# Tuning a minibinder against a bacterial DUF3293 domain-containing protein

Target, a bacterial DUF3293 domain-containing protein: MFSNSNIPDEVSRAYRETHYLVYGDRPMTLQVGQRNPTLSDLHKASQVSSSAFITACNPFSQNLGDESNAARMQALRRELDERNFSVIEGSGKHPSNGWPAEASFLVLGITLDEAKALGEEHEQNAIIFCEVDAVPQLILLR

Starting binder: MPNITYKEAKELYKKFQNGELSREEFKEIFVSYEDAAFQLFALLVFLDSKAFDSEDEEDEEDYEEQAEEVHEILREVNEEKKRLAAQ

This is the structural model for those sequences.
């Protein structure tokens, strides 16, 4: 396989169709390729130029169940706190394929390289990365 | 030291739903334990997932209402923890 992702097209399409909910004081839904004005305002208010939407749930898209996923997300949160990142709780939900929602964090001020490394560390197929333009981008890690 | 586990949080949530705990009593439990707010977050995601997967509009609406209530409680818990940490 030359220079292509190892992730099936149906899986990457599902990631693009997923709604990435950010809870917190300014609830918003991020969608790949769609500028989000609320996210733009959040970047400005937080004095950051980038953010990433990252989960530790269901490594390599294998459904682990609520208890295991909670433990994985607690580990991710502690790592982010130790690195002094600001985070906002979120979840990824696909509108129609029945996949369970995945607890996630919007990590403010993280660079693309840091976010990719973090997603790989937590055995994820993809992350969502947002730059100053506040247009969420799908980043495939495999 | 152990904190509230996700299993324990679900059991407390059932008591809240059954009227065995008031909303304020339920909230204060999660304020009083370090990191317990995380279990409310996990519960919120679970309820959203159940709403999304519901085949019946009545069940979907019920789960959505539960998720909205848990979300509001989580925000209140997070705000109270911030206030206490600032003392």
């Amino acid at each position: 396989m030359f220079s292509n992702s190892n992730i099936p097209d149906e899986v990457s399409r599902a990631y693009r169709e997923t709604h990435y909910l950010v809870y917190g004081d300014r609830p918003m839904t991020l969608q790949v390729g769609q500028r989000n004005p609320t996210l733009s305002d959040l970047h400005k208010a937080s004095q950051v130029s980038s953010s990433a939407f990252i989960t530790a749930c269901n490594p390599f898209s294998q459904n682990l169940g609520d208890e295991s996923n909670a433990a994985r997300m607690q580990a991710l949160r502690r790592e982010l706190d130790e690195r002094n990142f600001s985070v906002i709780e979120g979840s990824g939900k696909h509108p129609s394929n029945g996949w369970p929602a995945e607890a996630s964090f919007l990590v403010l001020g993280i660079t693309l390289d840091e976010a990719k490394a973090l997603g790989e560390e937590h055995e994820q197929n993809a992350i969502i990365f947002c730059e100053v333009d506040a247009v969420p981008q799908l980043i495939l890690l495999r | 030291m152990p904190n509230i586990t996700y299993k324990e949080a679900k059991e407390l949530y059932k008591k809240f739903q059954n009227g065995e705990l008031s909303r304020e009593e339920f909230k204060e439990i999660f304020v009083s334990y370090e990191d317990a707010a995380f279990q409310l977050f996990a519960l919120l995601v679970f309820l959203d997932s159940k709403a999304f997967d519901s085949e019946d509009e009545e069940d979907e609406e019920d789960y959505e209402e539960q998720a909205e209530e848990v979300h509001e409680i989580l925000r209140e818990v997070n705000e109270e923890k911030k206030r206490l940490a600032a003392q």

All structures and effects on binding described here were a model's predictions, presumably reasonable but not measured.

## Around target residues Y23, D25 and D66

Trial 1 changed the binder's K to Y at position 7, L to W at position 44 and F to H at position 46. The variant was predicted to associate far less readily, so the start remained the working design. Originally, binder K7 made a backbone hydrogen bond to target E67, L44 rested against target Y23, and F46 grazed target D66. The variant could not be placed reliably on the target, which left the cause open.

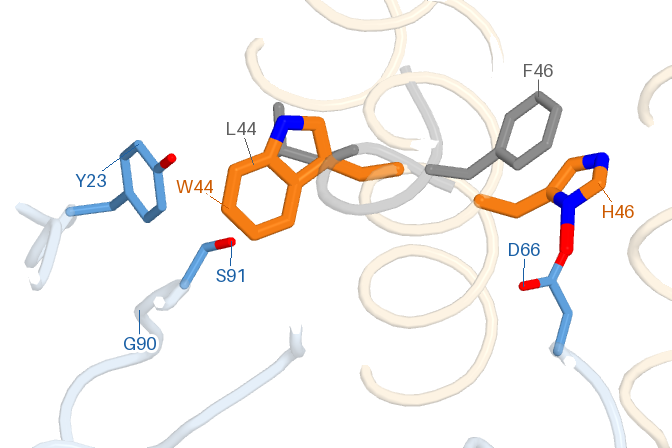
L to W at position 44 and F to H at position 46, with old side chains gray, new ones orange, and target Y23, D66, G90 and S91 blue. These views use one predicted model apiece and draw its polar contacts as dashes; some don't hold up in repeat predictions, and the text doesn't count them.

Trial 2 changed R to K at position 75, in helix 4. The variant was expected to bind about equally well and was not kept. Arginine formed a salt bridge with target D25, whereas the shorter lysine hardly reached it, suggesting that this bridge contributed little.

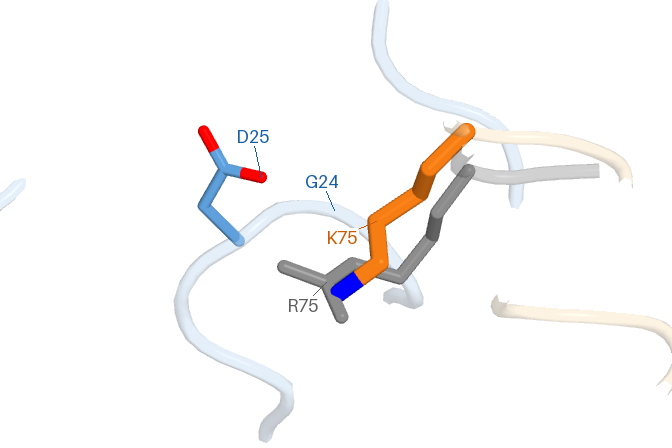
R to K at position 75, beside target G24 and D25.

Trial 3 changed Y to S at position 6, in helix 1. Affinity was estimated to be far higher, and the variant became the working design. Tyrosine had simply leaned on target D66. Serine kept that contact and added a hydrogen bond to D66 and a backbone hydrogen bond to target E67. Farther away, binder F38 met target A103, while binder S49 and N78 gained hydrogen bonds to target K93 and E89, respectively. A small polar side chain probably let the binder settle better against this acidic part of the target's helix.

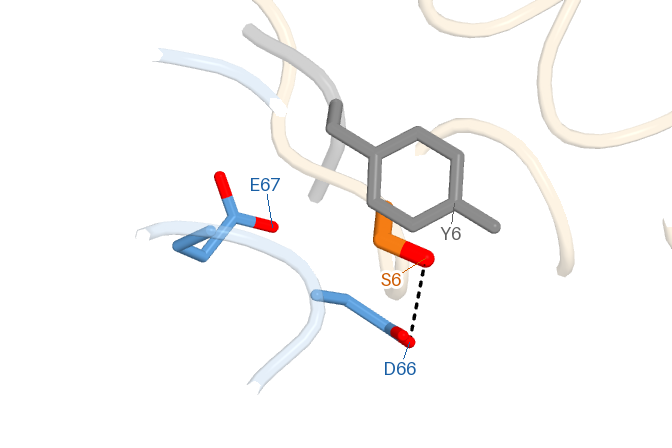
Y to S at position 6, beside target D66 and E67.

## The target's strands and their charged borders

Trial 4 changed F to M at position 41, in helix 3. The predicted effect on binding was strongly detrimental, and phenylalanine stayed. Its ring lay against target Y23, E89, G90, A103 and F105. Methionine reached target S104 but lost Y23 and G90. A flexible chain apparently covered this surface less well than a broad, flat ring.

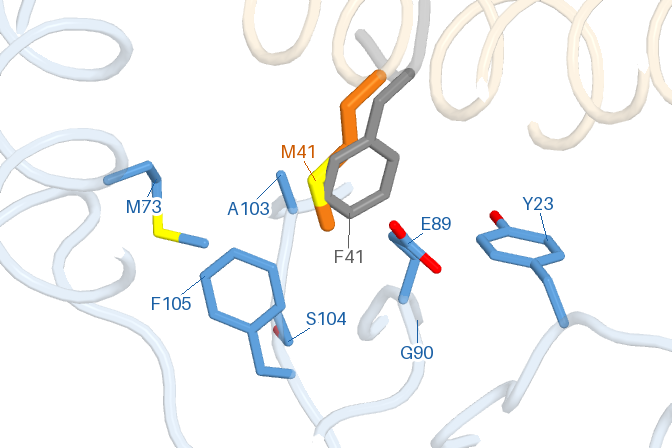
F to M at position 41, among target Y23, E89, G90, A103, S104 and F105.

Trial 5 combined L to R at position 44, F to K at position 46 and N to K at position 78. The variant was predicted to associate more readily, and all three substitutions entered the working design. Binder R44 lay against target Y23, as leucine had. Binder K46 formed a salt bridge with target D66 where phenylalanine had made no lasting contact, and K78 turned a hydrogen bond with target E89 into a salt bridge.

Pairing lysines with these acids plausibly helped, though no substitution was tested alone. Among other shifts, binder S6 lost its hydrogen bond to target D66, hinting that serine's small size mattered more than that bond.

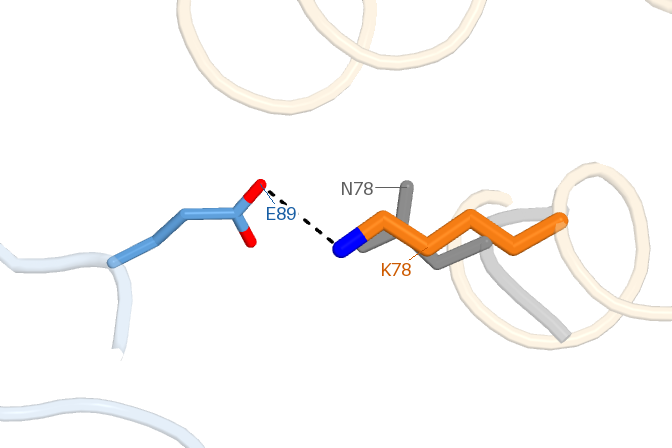
N to K at position 78, beside target E89.

Trial 6 changed F to K at position 38, Q to H at position 39 and F to Y at position 41. The variant was expected to bind far worse and was set aside. Binder F38 had covered target A70, M73 and Q74, but lysine reached only Q74. Binder H39 lost glutamine's faint contact with target A70, while Y41 kept most of the ring contacts and hydrogen-bonded to the backbone of target G90 and S104. Burying a charge or a hydroxyl may have cost more than the new bonds repaid.

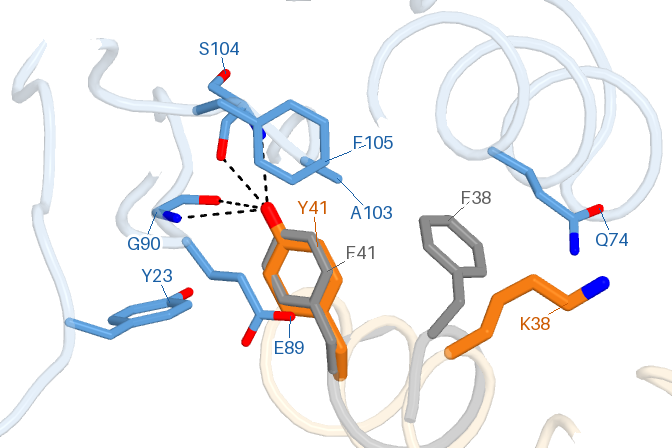
F to Y at position 41 and F to K at position 38, with target Y23, Q74, G90, S104 and F105.

Trial 7 paired D to S at position 35 with F to T at position 41. Estimated affinity was far lower, and neither was kept. Binder D35, in a loop, had only brushed target Q74, whereas F41 sat broadly on the target's strands. No dependable model of the complex emerged. Losing the ring seemed the likelier cause, although the pair could not be separated.

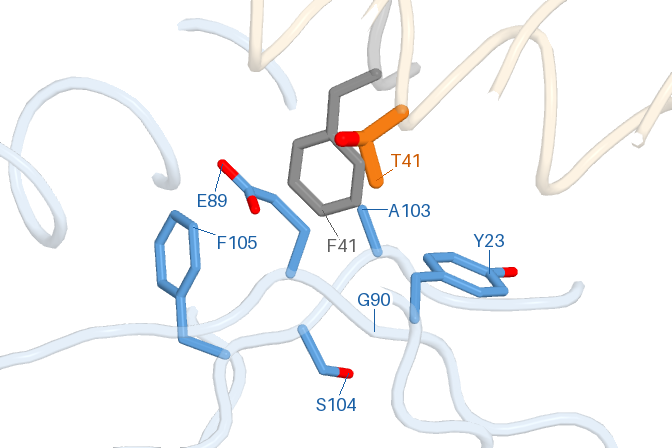
F to T at position 41, among target Y23, E89, G90, A103 and F105.

Trial 8 changed D to Q at position 53, in helix 3. The computed effect on binding was strongly unfavorable, so aspartate stayed. It had formed a salt bridge with target K93, while neutral glutamine found no steady partner. Binder S49 also lost its hydrogen bond and packing with target A101, so the disturbance may have spread beyond the charge pair.

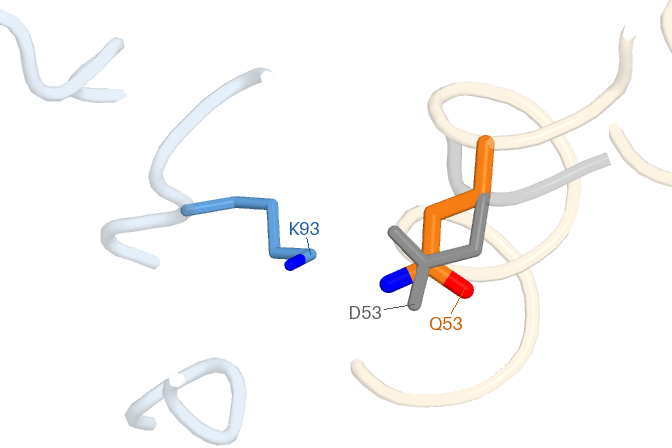
D to Q at position 53, beside target K93.

## The target's helix and the Y23 loop

Trial 9 changed K to R at position 10 and F to I at position 38. The variant was predicted to associate more readily and became the working design. Binder R10 retained lysine's salt bridge with target D66, and I38 touched target A70, M73 and Q74, as phenylalanine had. Binder S49 switched its hydrogen bond from target A101 to K93, and binder H71 gained contact with target E89. The substituted positions kept the same partners, so their contacts did not explain the gain, and neither could take sole credit.

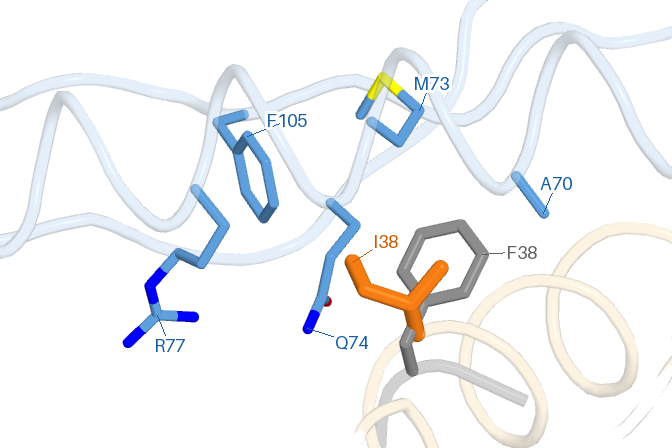
F to I at position 38, beside target A70, M73 and Q74.

Trial 10 changed H to K at position 71, in helix 4. The variant was expected to bind worse and was dropped. Histidine nestled against target Y23 and E89, whereas lysine only skimmed target G24. Binder F52 also lost contact with target H19. Despite the acid nearby, a compact ring seemed to suit this site better than a flexible, positively charged chain.

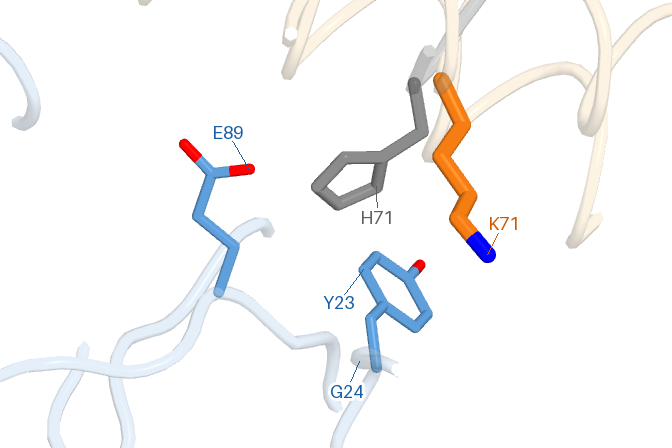
H to K at position 71, with target Y23, G24 and E89.

Trial 11 changed R to Y at position 44. Affinity was estimated to be lower than that of the working design, which kept arginine. Both side chains met target Y23, but with tyrosine, binder V45 and D48 lost their own contacts with it, and binder F52 left target H19. The rigid ring may have kept the neighboring turns of helix 3 from seating.

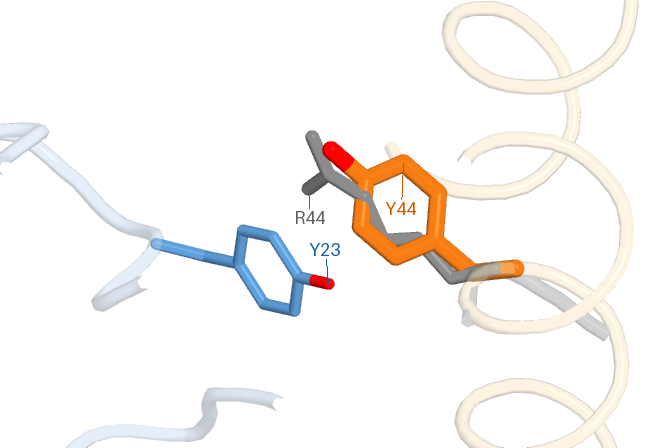
R to Y at position 44, beside target Y23.

## From the target's helix across to K93

Trial 12 combined E to V at position 34 with D to S at position 53. The predicted effect on binding was detrimental, and both were discarded. Two salt bridges disappeared, one from binder loop residue E34 to target R78 and one from binder D53 to target K93. The replacements scarcely reached the target, and binder S49 lost its hydrogen bond to K93. Acids appeared to suit these basic partners, but the penalty was smaller than in trial 8, so the lost bridge at position 53 probably explained only part of that earlier result.

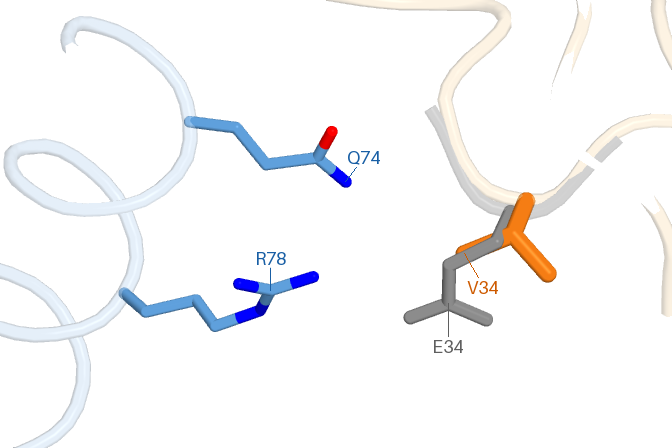
E to V at position 34, with target Q74 and R78.

Trial 13 changed S to Y at position 6, R to L at position 44 and F to E at position 52. The variant was predicted to associate far less readily, and the working design stood. Binder Y6 lacked serine's backbone hydrogen bond to target E67, and nearby R10 lost its bridge to target D66. Binder L44 still met target Y23. Binder F52 had spanned target H19, K93 and P95, but glutamate hardly touched K93, despite its opposite charge. A new salt bridge from binder D35 to target R78 did not compensate. The result agreed with trial 3, though all three substitutions could have contributed.

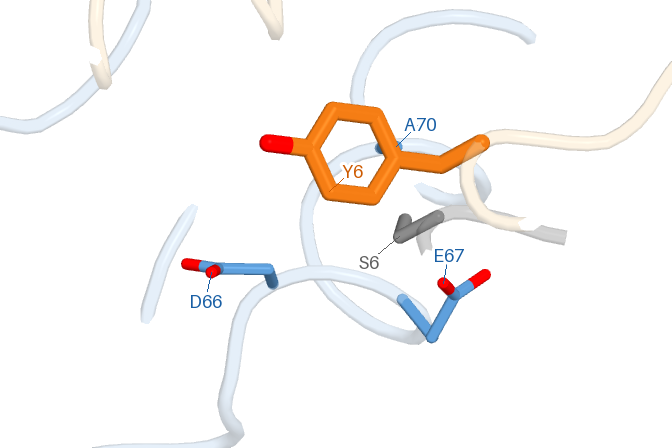
S to Y at position 6, with target D66, E67 and A70.

Trial 14 changed I to L at position 38 and S to L at position 49. The variant was expected to bind far worse and was not kept. Binder I38 had rested on target A70, M73 and Q74, and S49 had hydrogen-bonded to target K93. Leucine's side chain could not supply that bond, and it branched differently from isoleucine. Without a trustworthy bound structure, either explanation remained a guess.

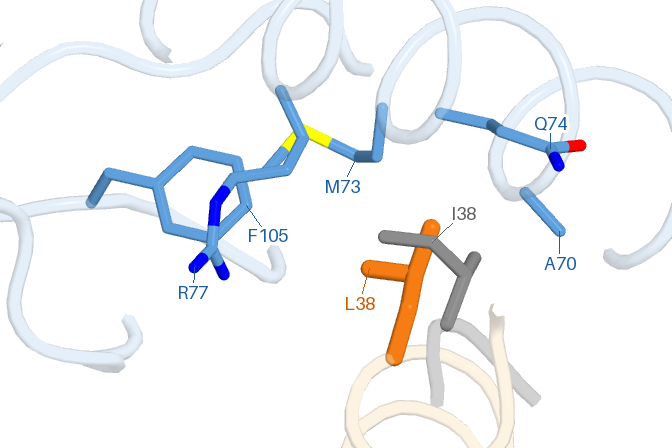
I to L at position 38, beside target A70, M73 and Q74.

Trial 15 changed I to F at position 38 and R to L at position 44. Estimated affinity was lower, so the working design was unchanged. Both positions kept their partners, and helix 4 gained contacts with target G24 and D25. However, binder S6 and K7 lost their backbone hydrogen bonds to target E67, and S6 left target D66. Together, the substitutions may have tilted helix 1 away from the target.

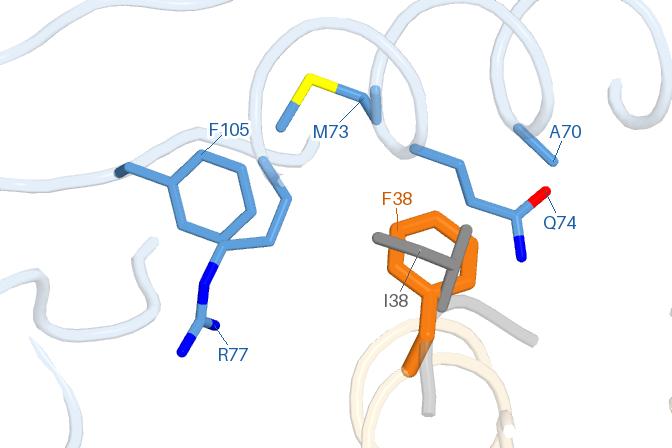
I to F at position 38, beside target A70, M73 and Q74.

Trial 16 changed F to W at position 41, D to L at position 48 and D to A at position 53. The computed effect on binding was strongly detrimental, and none was kept. Binder F41 had covered the target's strands, D48 had touched target Y23, and D53 had paired with target K93. The variant's placement was uncertain, but an oversized ring and a missing charge were both plausible causes.

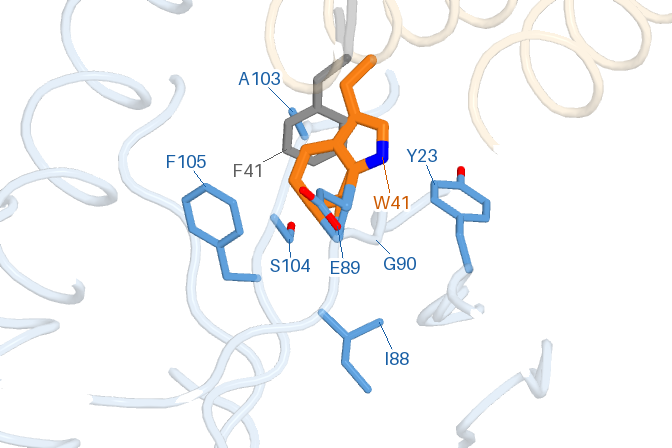
F to W at position 41, among target Y23, E89, G90, A103 and F105.

## What the target asked of a binder

The best design overall came from trial 9: MPNITSKEARELYKKFQNGELSREEFKEIFVSYEDAAIQLFALRVKLDSKAFDSEDEEDEEDYEEQAEEVHEILREVKEEKKRLAAQ

It differed from the start by carrying S6, R10, I38, R44, K46 and K78. It was predicted to bind far better, with a confidently modelled interface.

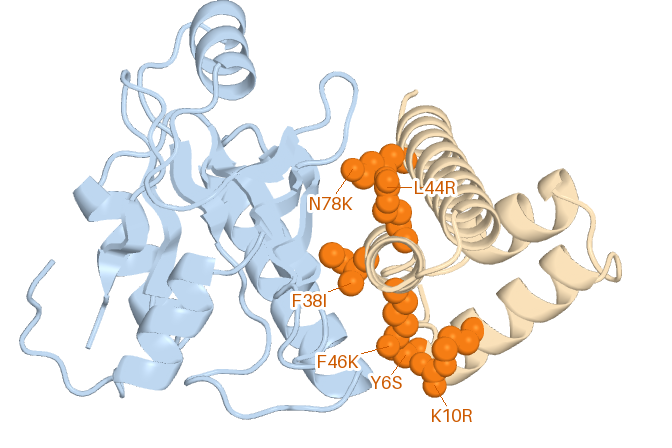
The whole final complex, with the target pale blue, the binder pale orange, and side chains that differ from the start as orange spheres.

The predictions favored a nonpolar face on binder helix 3, with F41 and V45 on the target's strands, I38 against its helix, and F52 by target H19, K93 and P95. Around that face they favored complementary charges: binder R10 and K46 at target D66, K78 at target E89, E34 at target R78, and D53 at target K93.

Single substitutions gave the clearest support, pointing to a small serine at binder position 6, phenylalanine at 41, arginine over tyrosine at 44, aspartate at 53 and histidine at 71. Position 75 accepted either arginine or lysine. The preferences at 10, 34, 38, 46, 49, 52 and 78 rested on combined substitutions, and V45 was never varied.

The predictions argued against a bulky ring at position 6 or 44, any tested replacement for F41, and removing the charge at 53. More tentatively, they disfavored a charge at 38 or 52 and a large nonpolar side chain in place of S49.